The target is peptide methionine sulfoxide reductase MsrB, an enzyme that repairs oxidized methionine in proteins.

Target sequence: MSEKAKTLEEWQQQLTPDQFYVCRLKGTEHPFSGKYYKVPDVAGIYHCVCCGAELFETSTQFEAGCGWPSFYQPIKANAVEEHEDNSHNMHRVEVVCAQCKAHLGHVFPDGPPPTGLRYCINSIAINFQEK

Starting 72-residue minibinder: DREKIVDEIIEYFFGSGIFASFRKKAKKYLMSYSDEELEKLRDKYEENKKNGEKPSKEDYDEHKDLYYPFSP

The two are predicted to dock like this:
């Protein structure tokens, strides 16, 4: 089925207020507020809460101890887009869903092998599906 | 002594499991506080710990500079 871009109003009607704030208005959930900051006991895939696209999987998840789900790479290279973000007097790299452009979080060069990257993702922006 | 207070505050907000570069920057941020500021902060959160309370959303919002550079 073809993916049509939804308006901001259509997203607001579909999403909970917190999902909308984070995914569409680029908000940030506070530490430890979501479900996924610990690696689950079972294998699975994290999907975009907005459009259902596959984004991350548990095999690349690690516990950073910072209160947000963390991954060292996306499930595949084109699952996300990365954009420079100079807001808040910081230089960071925003991570968005490649399919629907939902704000997911940021990626940092302070992660573990093999990539050295930490994709720091808002729990509210993803849904877990056990394999 | 100051370092111990700082470590206790970090542990209150994030537990003992945060990774080293995060801990280092959070510690640097808190070490910029005066002794009086650190003691007030510790005393506030020790009361919360005694009551079994974890940090509230408002507590995280008040101290966002502690973690915001690393946040999603």
């Amino acid at each position: 089925m073809s993916e049509k871009a939804k308006t901001l109003e259509e997203w607001q009607q579909q999403l909970t207020p917190d999902q909308f704030y984070v995914c569409r208005l680029k908000g940030t959930e506070h530490p430890f507020s979501g479900k996924y900051y610990k690696v689950p006991d079972v294998a699975g895939i994290y999907h975009c809460v907005c459009c259902g696209a596959e984004l991350f999987e548990t095999s690349t998840q690690f516990e950073a101890g910072c209160g947000w789900p963390s991954f060292y790479q996306p499930i595949k290279a084109n699952a996300v887009e990365e954009h420079e973000d100079n807001s808040h007097n910081m230089h960071r790299v925003e991570v968005v869903c490649a399919q629907c452009k939902a704000h997911l979080g940021h990626v940092f060069p302070d992660g573990p092998p093999p990539t050295g990257l930490r994709y720091c993702i808002n729990s509210i922006a993803i849904n877990f599906q056990e394999k | 002594d100051r370092e111990k207070i700082v470590d206790e505050i970090i542990e209150y907000f994030f537990g003992s499991g945060i990774f080293a570069s995060f801990r280092k920057k959070a510690k640097k941020y808190l070490m910029s506080y005066s002794d009086e500021e650190l003691e007030k902060l510790r005393d506030k959160y020790e009361e919360n710990k005694k009551n079994g309370e974890k940090p509230s959303k408002e507590d995280y919002d008040e101290h966002k500079d502690l973690y915001y550079p690393f946040s999603p």

The target site includes strand residues such as Arg92, Phe108 and Arg118, with loops carrying Thr28, His30 to Phe32, Ala64 to Trp68, His88, Met90 and Asp110. All structures and binding outcomes here are computed, and none has been tested experimentally.

Each binder mutant is made from, and compared with, the best design so far, called the current lead. At first this is the starting design, which cannot be placed reliably on the target.

What does P72H do at the binder's C-terminus, where the proline has no dependable contacts?

Result: It is predicted to weaken binding and is dropped. The mutant's placement is also uncertain, so contacts offer no explanation.

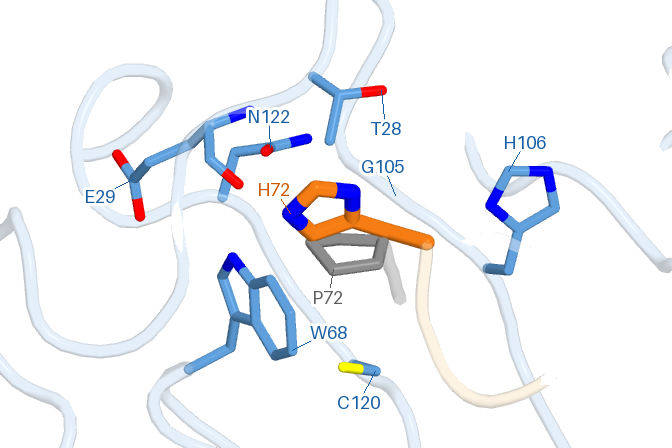
P72H near target Thr28, Trp68 and Cys120, with the old side chain gray, the new one orange and target residues blue. In every panel, a dashed line is a polar contact in that particular model; the text counts only contacts that most of the models share.

How does Y68L fare, replacing a binder loop tyrosine with no established partners?

Result: Predicted binding is essentially unchanged. Trading the ring for a branched aliphatic side chain leaves the pose unresolved, and the current lead stays.

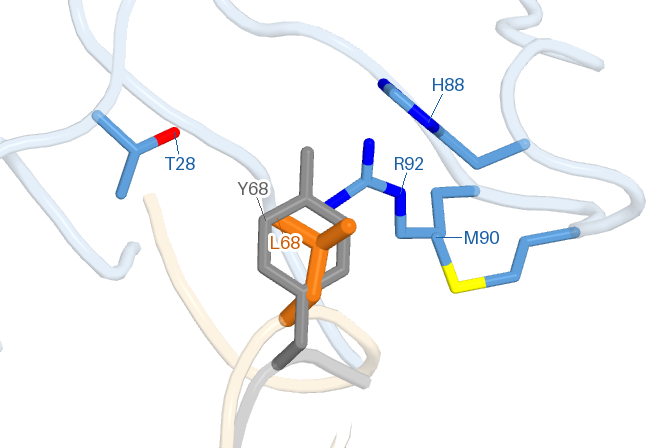
Y68L with target Thr28, His88, Met90 and Arg92.

What follows from F14H/F70L, which changes phenylalanines in the binder's first helix and terminal loop, neither with known contacts?

Result: The mutant is expected to be a weaker binder and is set aside. Its pose remains uncertain, and the two mutations cannot be judged separately.

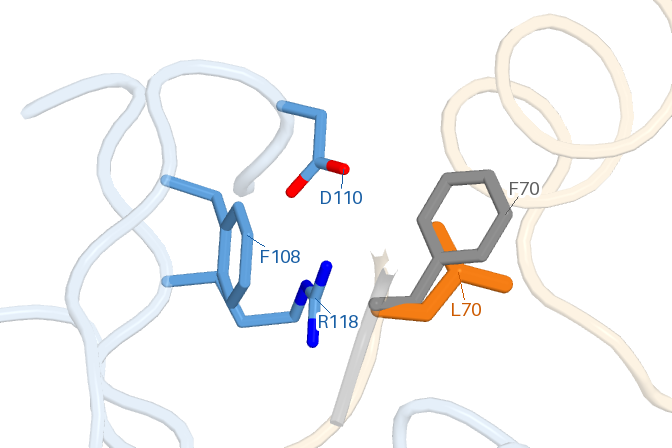
F70L with target Phe108, Asp110 and Arg118.

What about F19A, in the loop after the binder's first helix, where the phenylalanine has no defined partner?

Result: F19A is predicted to strengthen binding and becomes the current lead. A credible pose emerges, with Ala19 lying against target Gly65 and forming a backbone-to-backbone hydrogen bond with it. Removing the ring may let the two main chains approach each other.

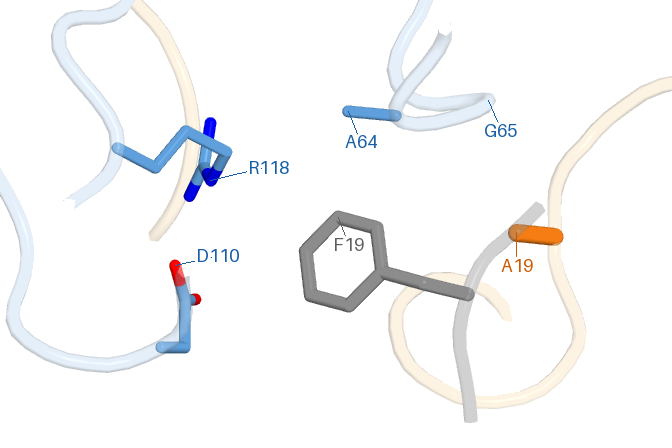
F19A with target Ala64, Gly65, Asp110 and Arg118.

Binder Pro72 now nestles among target Thr28, Trp68, Cys120, Ile121 and Asn122, with its backbone hydrogen-bonded to Thr28. What does P72L do?

Result: It is predicted to weaken binding greatly, and the pose becomes unreliable. Since histidine also fared poorly, this niche probably suits proline's compact, rigid ring, which is retained.

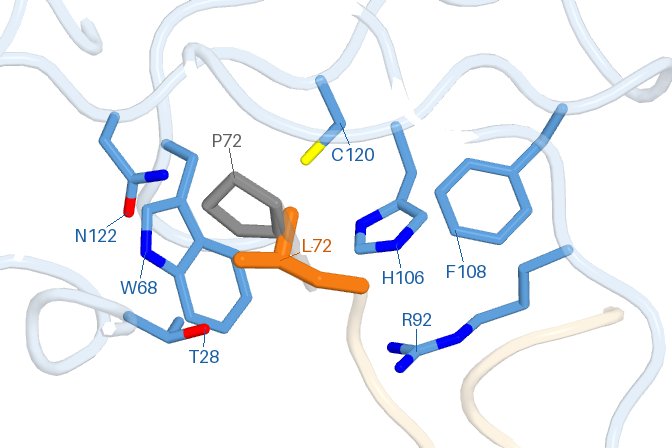
P72L with target Thr28, Trp68, Cys120 and Asn122.

In the binder's loops, Ile18 grazes target Phe32 and Gly65, while Pro69 rests on target Met90. How does I18L/P69L compare?

Result: A weaker binder is expected, with no trustworthy pose, so neither mutation is kept. Losing proline could loosen the terminal loop, though I18L may contribute too.

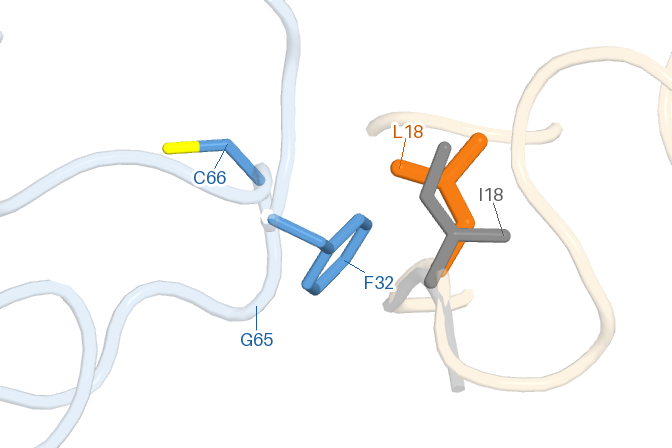
I18L with target Phe32, Gly65 and Cys66.

Lys57, in the binder's fourth helix, leans on target His30. Binder Tyr68 touches target Thr28, His88 and Met90, and its backbone hydrogen-bonds to target Arg92. What is the effect of K57M/Y68F?

Result: The pair is predicted to weaken binding and is discarded. The binder can no longer be placed with confidence, and it is unclear whether the lost charge or the lost hydroxyl matters more.

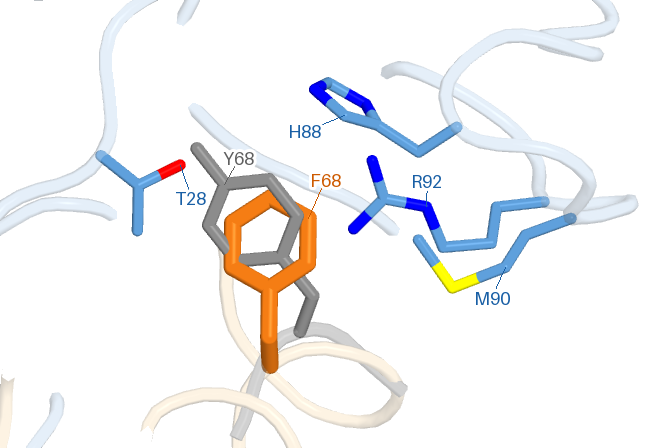
Y68F with target Thr28, His88, Met90 and Arg92.

What happens with P69F/S71N, given that binder Pro69 meets target Met90 and binder Ser71 meets target Trp68?

Result: This mutant is expected to be a much weaker binder and is not kept. The pose is again uncertain. Two larger side chains may crowd a closely fitted loop, but neither is tested alone.

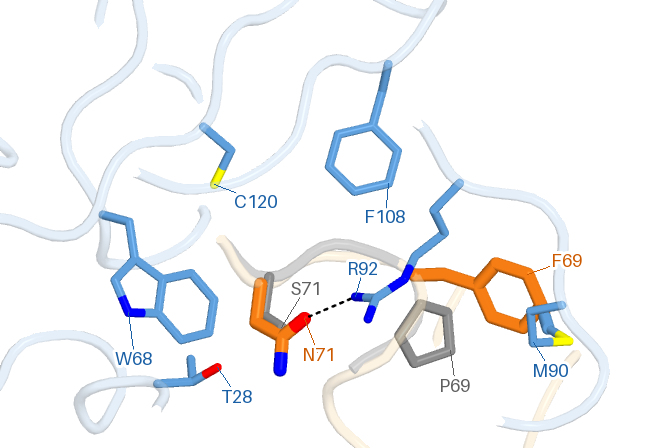
P69F/S71N with target Trp68, Met90, Arg92 and Phe108.

How does I18M/Y68L fare? Binder Ile18 only brushes target Phe32 and Gly65, while binder Tyr68 contacts target Thr28, His88, Met90 and Arg92.

Result: It is predicted to strengthen binding greatly and becomes the current lead. Met18 settles against target Phe32. Leu68 gives up Thr28 but keeps the other contacts, including the backbone hydrogen bond to Arg92, and binder Lys57 gains a salt bridge with target Asp18.

Flexible methionine may reach the aromatic ring better than isoleucine does. Y68L alone made little difference earlier, but that design lacked a reliable pose, so the credit cannot be divided.

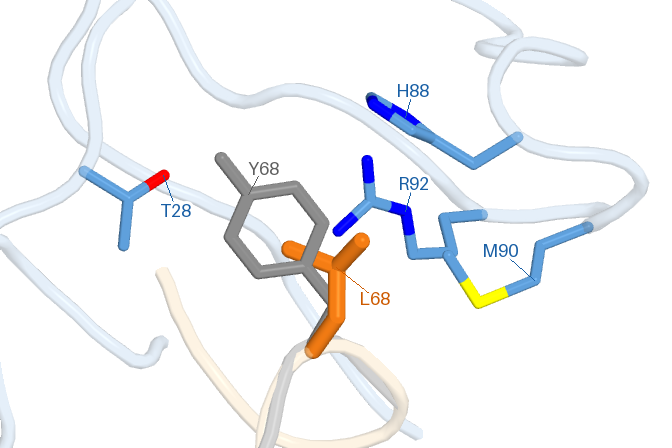
Y68L with target Thr28, His88, Met90 and Arg92.

Binder Lys54, in a loop, has no lasting target contact. Binder Phe70 lies against target Trp68, with a backbone hydrogen bond to target Arg118. What does K54R/F70I do?

Result: A far weaker binder is expected, and the current lead stands. Arg54 finds no steady partner, while Ile70 keeps the old contacts and adds target Cys66. Elsewhere, binder Met18 loses target Phe32 and binder Ala19 loses target Gly65. Binder Phe22 meets target Asp110, and binder Lys25 nears the like-charged target Arg118. Replacing the flat ring may shift the whole interface, although F70I is not isolated.

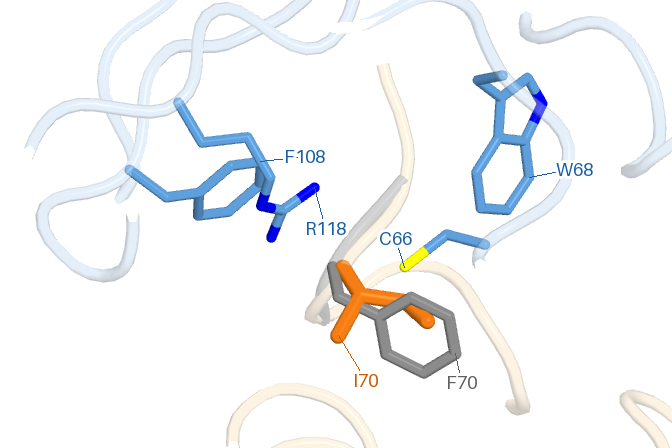
F70I with target Cys66, Trp68, Phe108 and Arg118.

Binder Ala19 touches target Gly65 and hydrogen-bonds to it through the backbone. What comes of A19M?

Result: It is predicted to weaken binding sharply and is dropped. Met19 moves both interactions to target Ala64. Binder Phe70 gains target Cys66, but binder Met18, Phe22 and Lys57 lose target Phe32, Gly65 and Asp18, respectively. In this arrangement, the longer side chain seems to displace its neighbors.

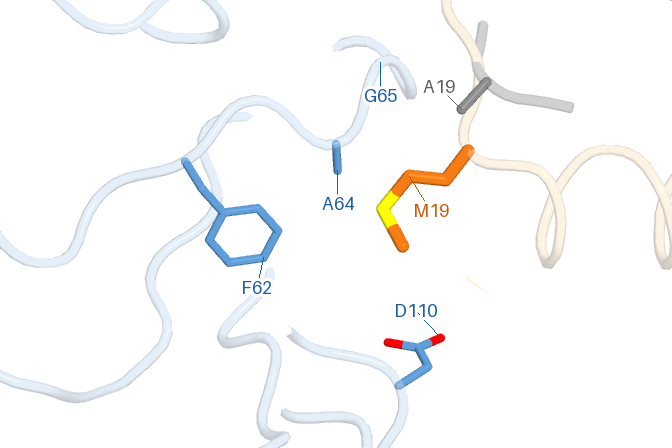
A19M with target Phe62, Ala64 and Gly65.

What about K25R/F70I? Lys25, in the binder's second helix, has no steady partner, and binder Phe70 engages target Trp68 and Arg118.

Result: The mutant is expected to be a much weaker binder and is set aside. Ile70 preserves those contacts. Arg25 forms a salt bridge with target Asp110 but sits near the positive target Arg118, and binder Met18 again loses target Phe32. Either mutation could be responsible.

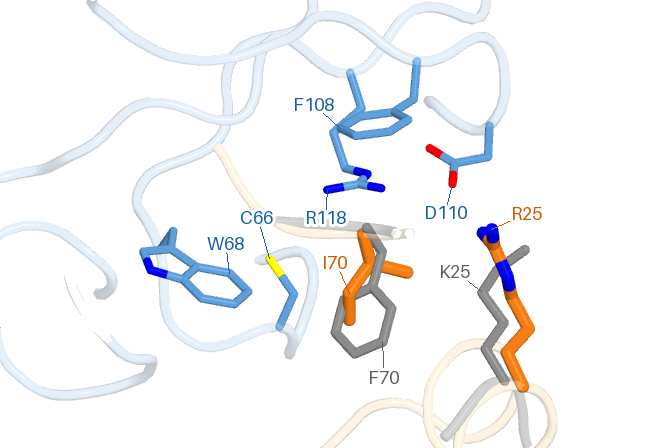
K25R/F70I with target Trp68, Asp110 and Arg118.

How does K25R fare alone, replacing that same unengaged lysine?

Result: Binding is predicted to weaken greatly, so lysine stays. Arg25 reaches target Phe108 and bridges to target Asp110, still close to Arg118. Binder Met18 loses target Phe32, and binder Ala19 trades target Gly65 for a backbone bond to Ala64. The salt bridge apparently cannot offset the rearrangement in this lead, even with Phe70 intact.

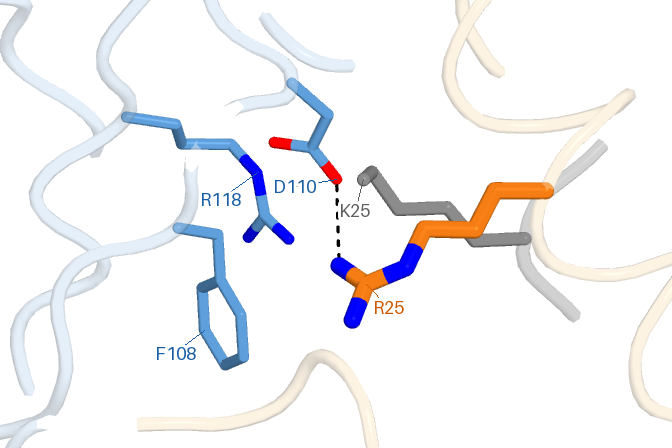
K25R with target Phe108, Asp110 and Arg118, the old binder laid onto the new pose.

In the binder's second helix, Phe22 covers target Ala64, Gly65, Cys66 and Arg118, while Tyr29 makes no persistent contact. What does F22V/Y29H do?

Result: The mutant is expected to be a stronger binder and becomes the current lead. Val22 keeps Cys66 and Arg118, and His29 has no steady partner. Binder Phe14 now engages target Phe32, Cys66 and Trp68, while binder Met18 leaves Phe32 and binder Ala19 moves from target Gly65 to Ala64.

The smaller valine may let the binder reseat, with Phe14 taking over the nonpolar patch that Met18 vacates. A contribution from Y29H cannot be excluded.

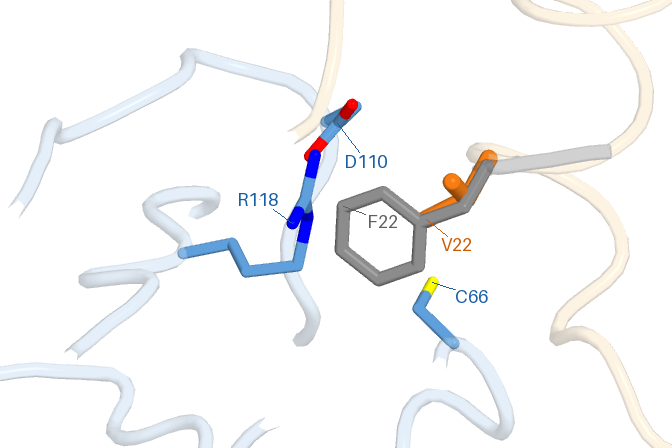
F22V with target Cys66, Asp110 and Arg118, the old binder laid onto the new pose.

Binder Pro69 still rests on target Met90. What is the effect of P69S?

Result: P69S is predicted to weaken binding and is not kept. Ser69 only skims target Met90 and Phe108. Binder Phe70 gains target Cys66, but binder Phe14 loses target Phe32. A small polar side chain probably covers methionine less well than proline does.

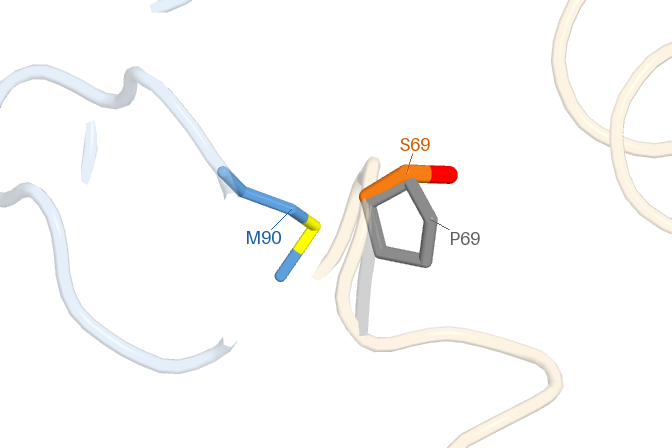
P69S with target Met90.

What happens with A19M/P69S, where binder Ala19 touches and hydrogen-bonds to target Ala64, and binder Pro69 meets target Met90?

Result: Predicted binding holds about level, and the current lead stays. Met19 keeps the Ala64 interactions and adds target Phe62, while Ser69 makes only glancing contact with Met90 and Phe108. Binder Phe70 gains target Cys66, and binder Phe14 loses target Trp68. With the loop already at Ala64, methionine may now fit and compensate for the serine, despite its earlier cost.

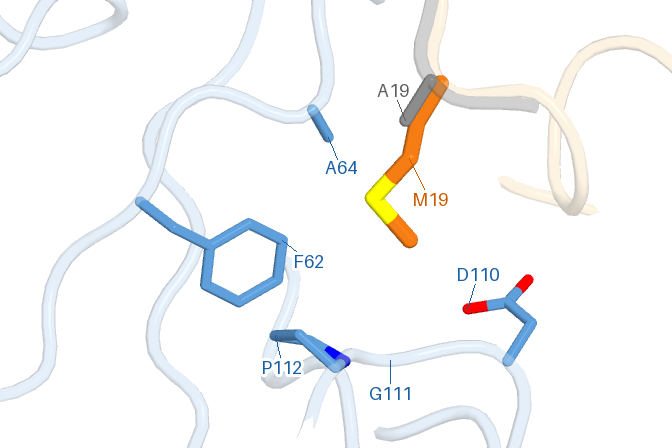
A19M with target Phe62, Ala64 and Asp110.

Ser21, in the binder's second helix, touches target Asp110 and hydrogen-bonds to its backbone. How does S21A compare?

Result: It is expected to bind about as well and is not adopted. Ala21 keeps the contact without the hydrogen bond, suggesting that the hydroxyl adds little.

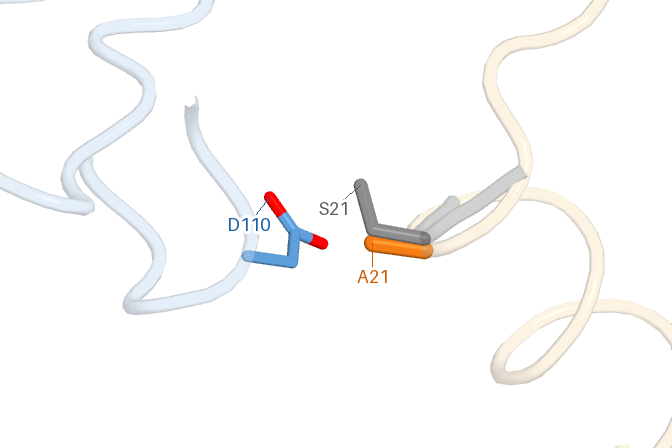
S21A with target Asp110.

Binder Lys25 now forms a salt bridge with target Asp110, near target Arg118, and binder Pro69 lies against target Met90. What does K25R/P69S do?

Result: No appreciable change in binding is predicted, so the current lead remains. Arg25 keeps both charged neighbors and adds target Phe108, while Ser69 just grazes Met90 and Phe108. Binder Lys64 gains a hydrogen bond to target Tyr21 and binder Phe70 gains target Cys66, which binder Val22 loses. Arginine may offset the serine here, where position 25 already faces Asp110.

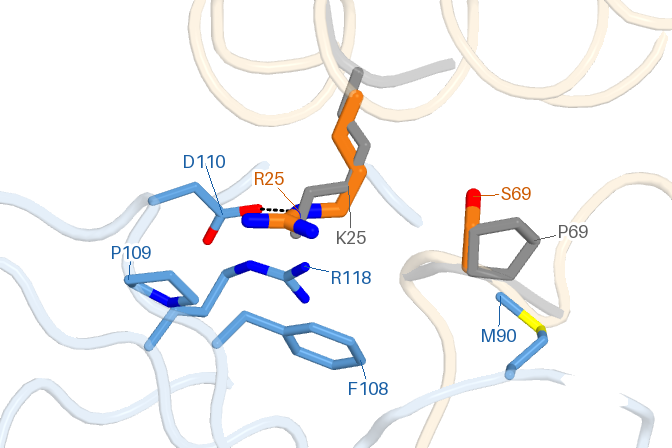
K25R/P69S with target Met90, Phe108, Asp110 and Arg118.

The best design overall carries I18M/F19A/F22V/Y29H/Y68L. It has a confidently modelled interface and is expected to be a much stronger binder than the starting design.

Final sequence: DREKIVDEIIEYFFGSGMAASVRKKAKKHLMSYSDEELEKLRDKYEENKKNGEKPSKEDYDEHKDLYLPFSP

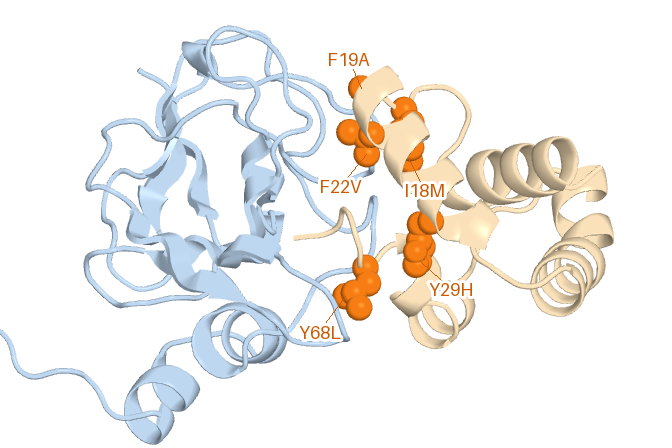
The whole final complex, with the target pale blue, the binder pale orange and side chains that differ from the start as orange spheres.

The predictions favor a binder whose terminal loop fits closely around target Trp68. Binder Tyr67, Phe70, Ser71 and Pro72 all touch that residue, with Pro72 also meeting target Cys120 to Asn122. Binder Leu68 and Pro69 supply nonpolar cover for target Met90, and the backbones of binder residues 68, 70 and 72 hydrogen-bond to target Arg92, Arg118 and Thr28.

Alongside this loop, the models favor aromatic Phe14 against target Pro31, Phe32, Cys66 and Trp68, with flexible Met18 and compact Val22 at Cys66. Alanine at binder position 19 suits backbone pairing with target Ala64. A small residue at 21 and lysine at 25 face target Asp110, while binder Lys57, Tyr60 and Asp61 meet target His30.

The predictions argue against replacing binder Pro72, placing phenylalanine at 19, or changing Pro69 to serine alone. Every mutant lacking Phe70 is also predicted to be weaker, although each carries a second mutation. Methionine at 19 and arginine at 25 call for caution, since both are costly in one lead and tolerated alongside P69S in another. An added contact appears to help only when the rest of the interface can accommodate it.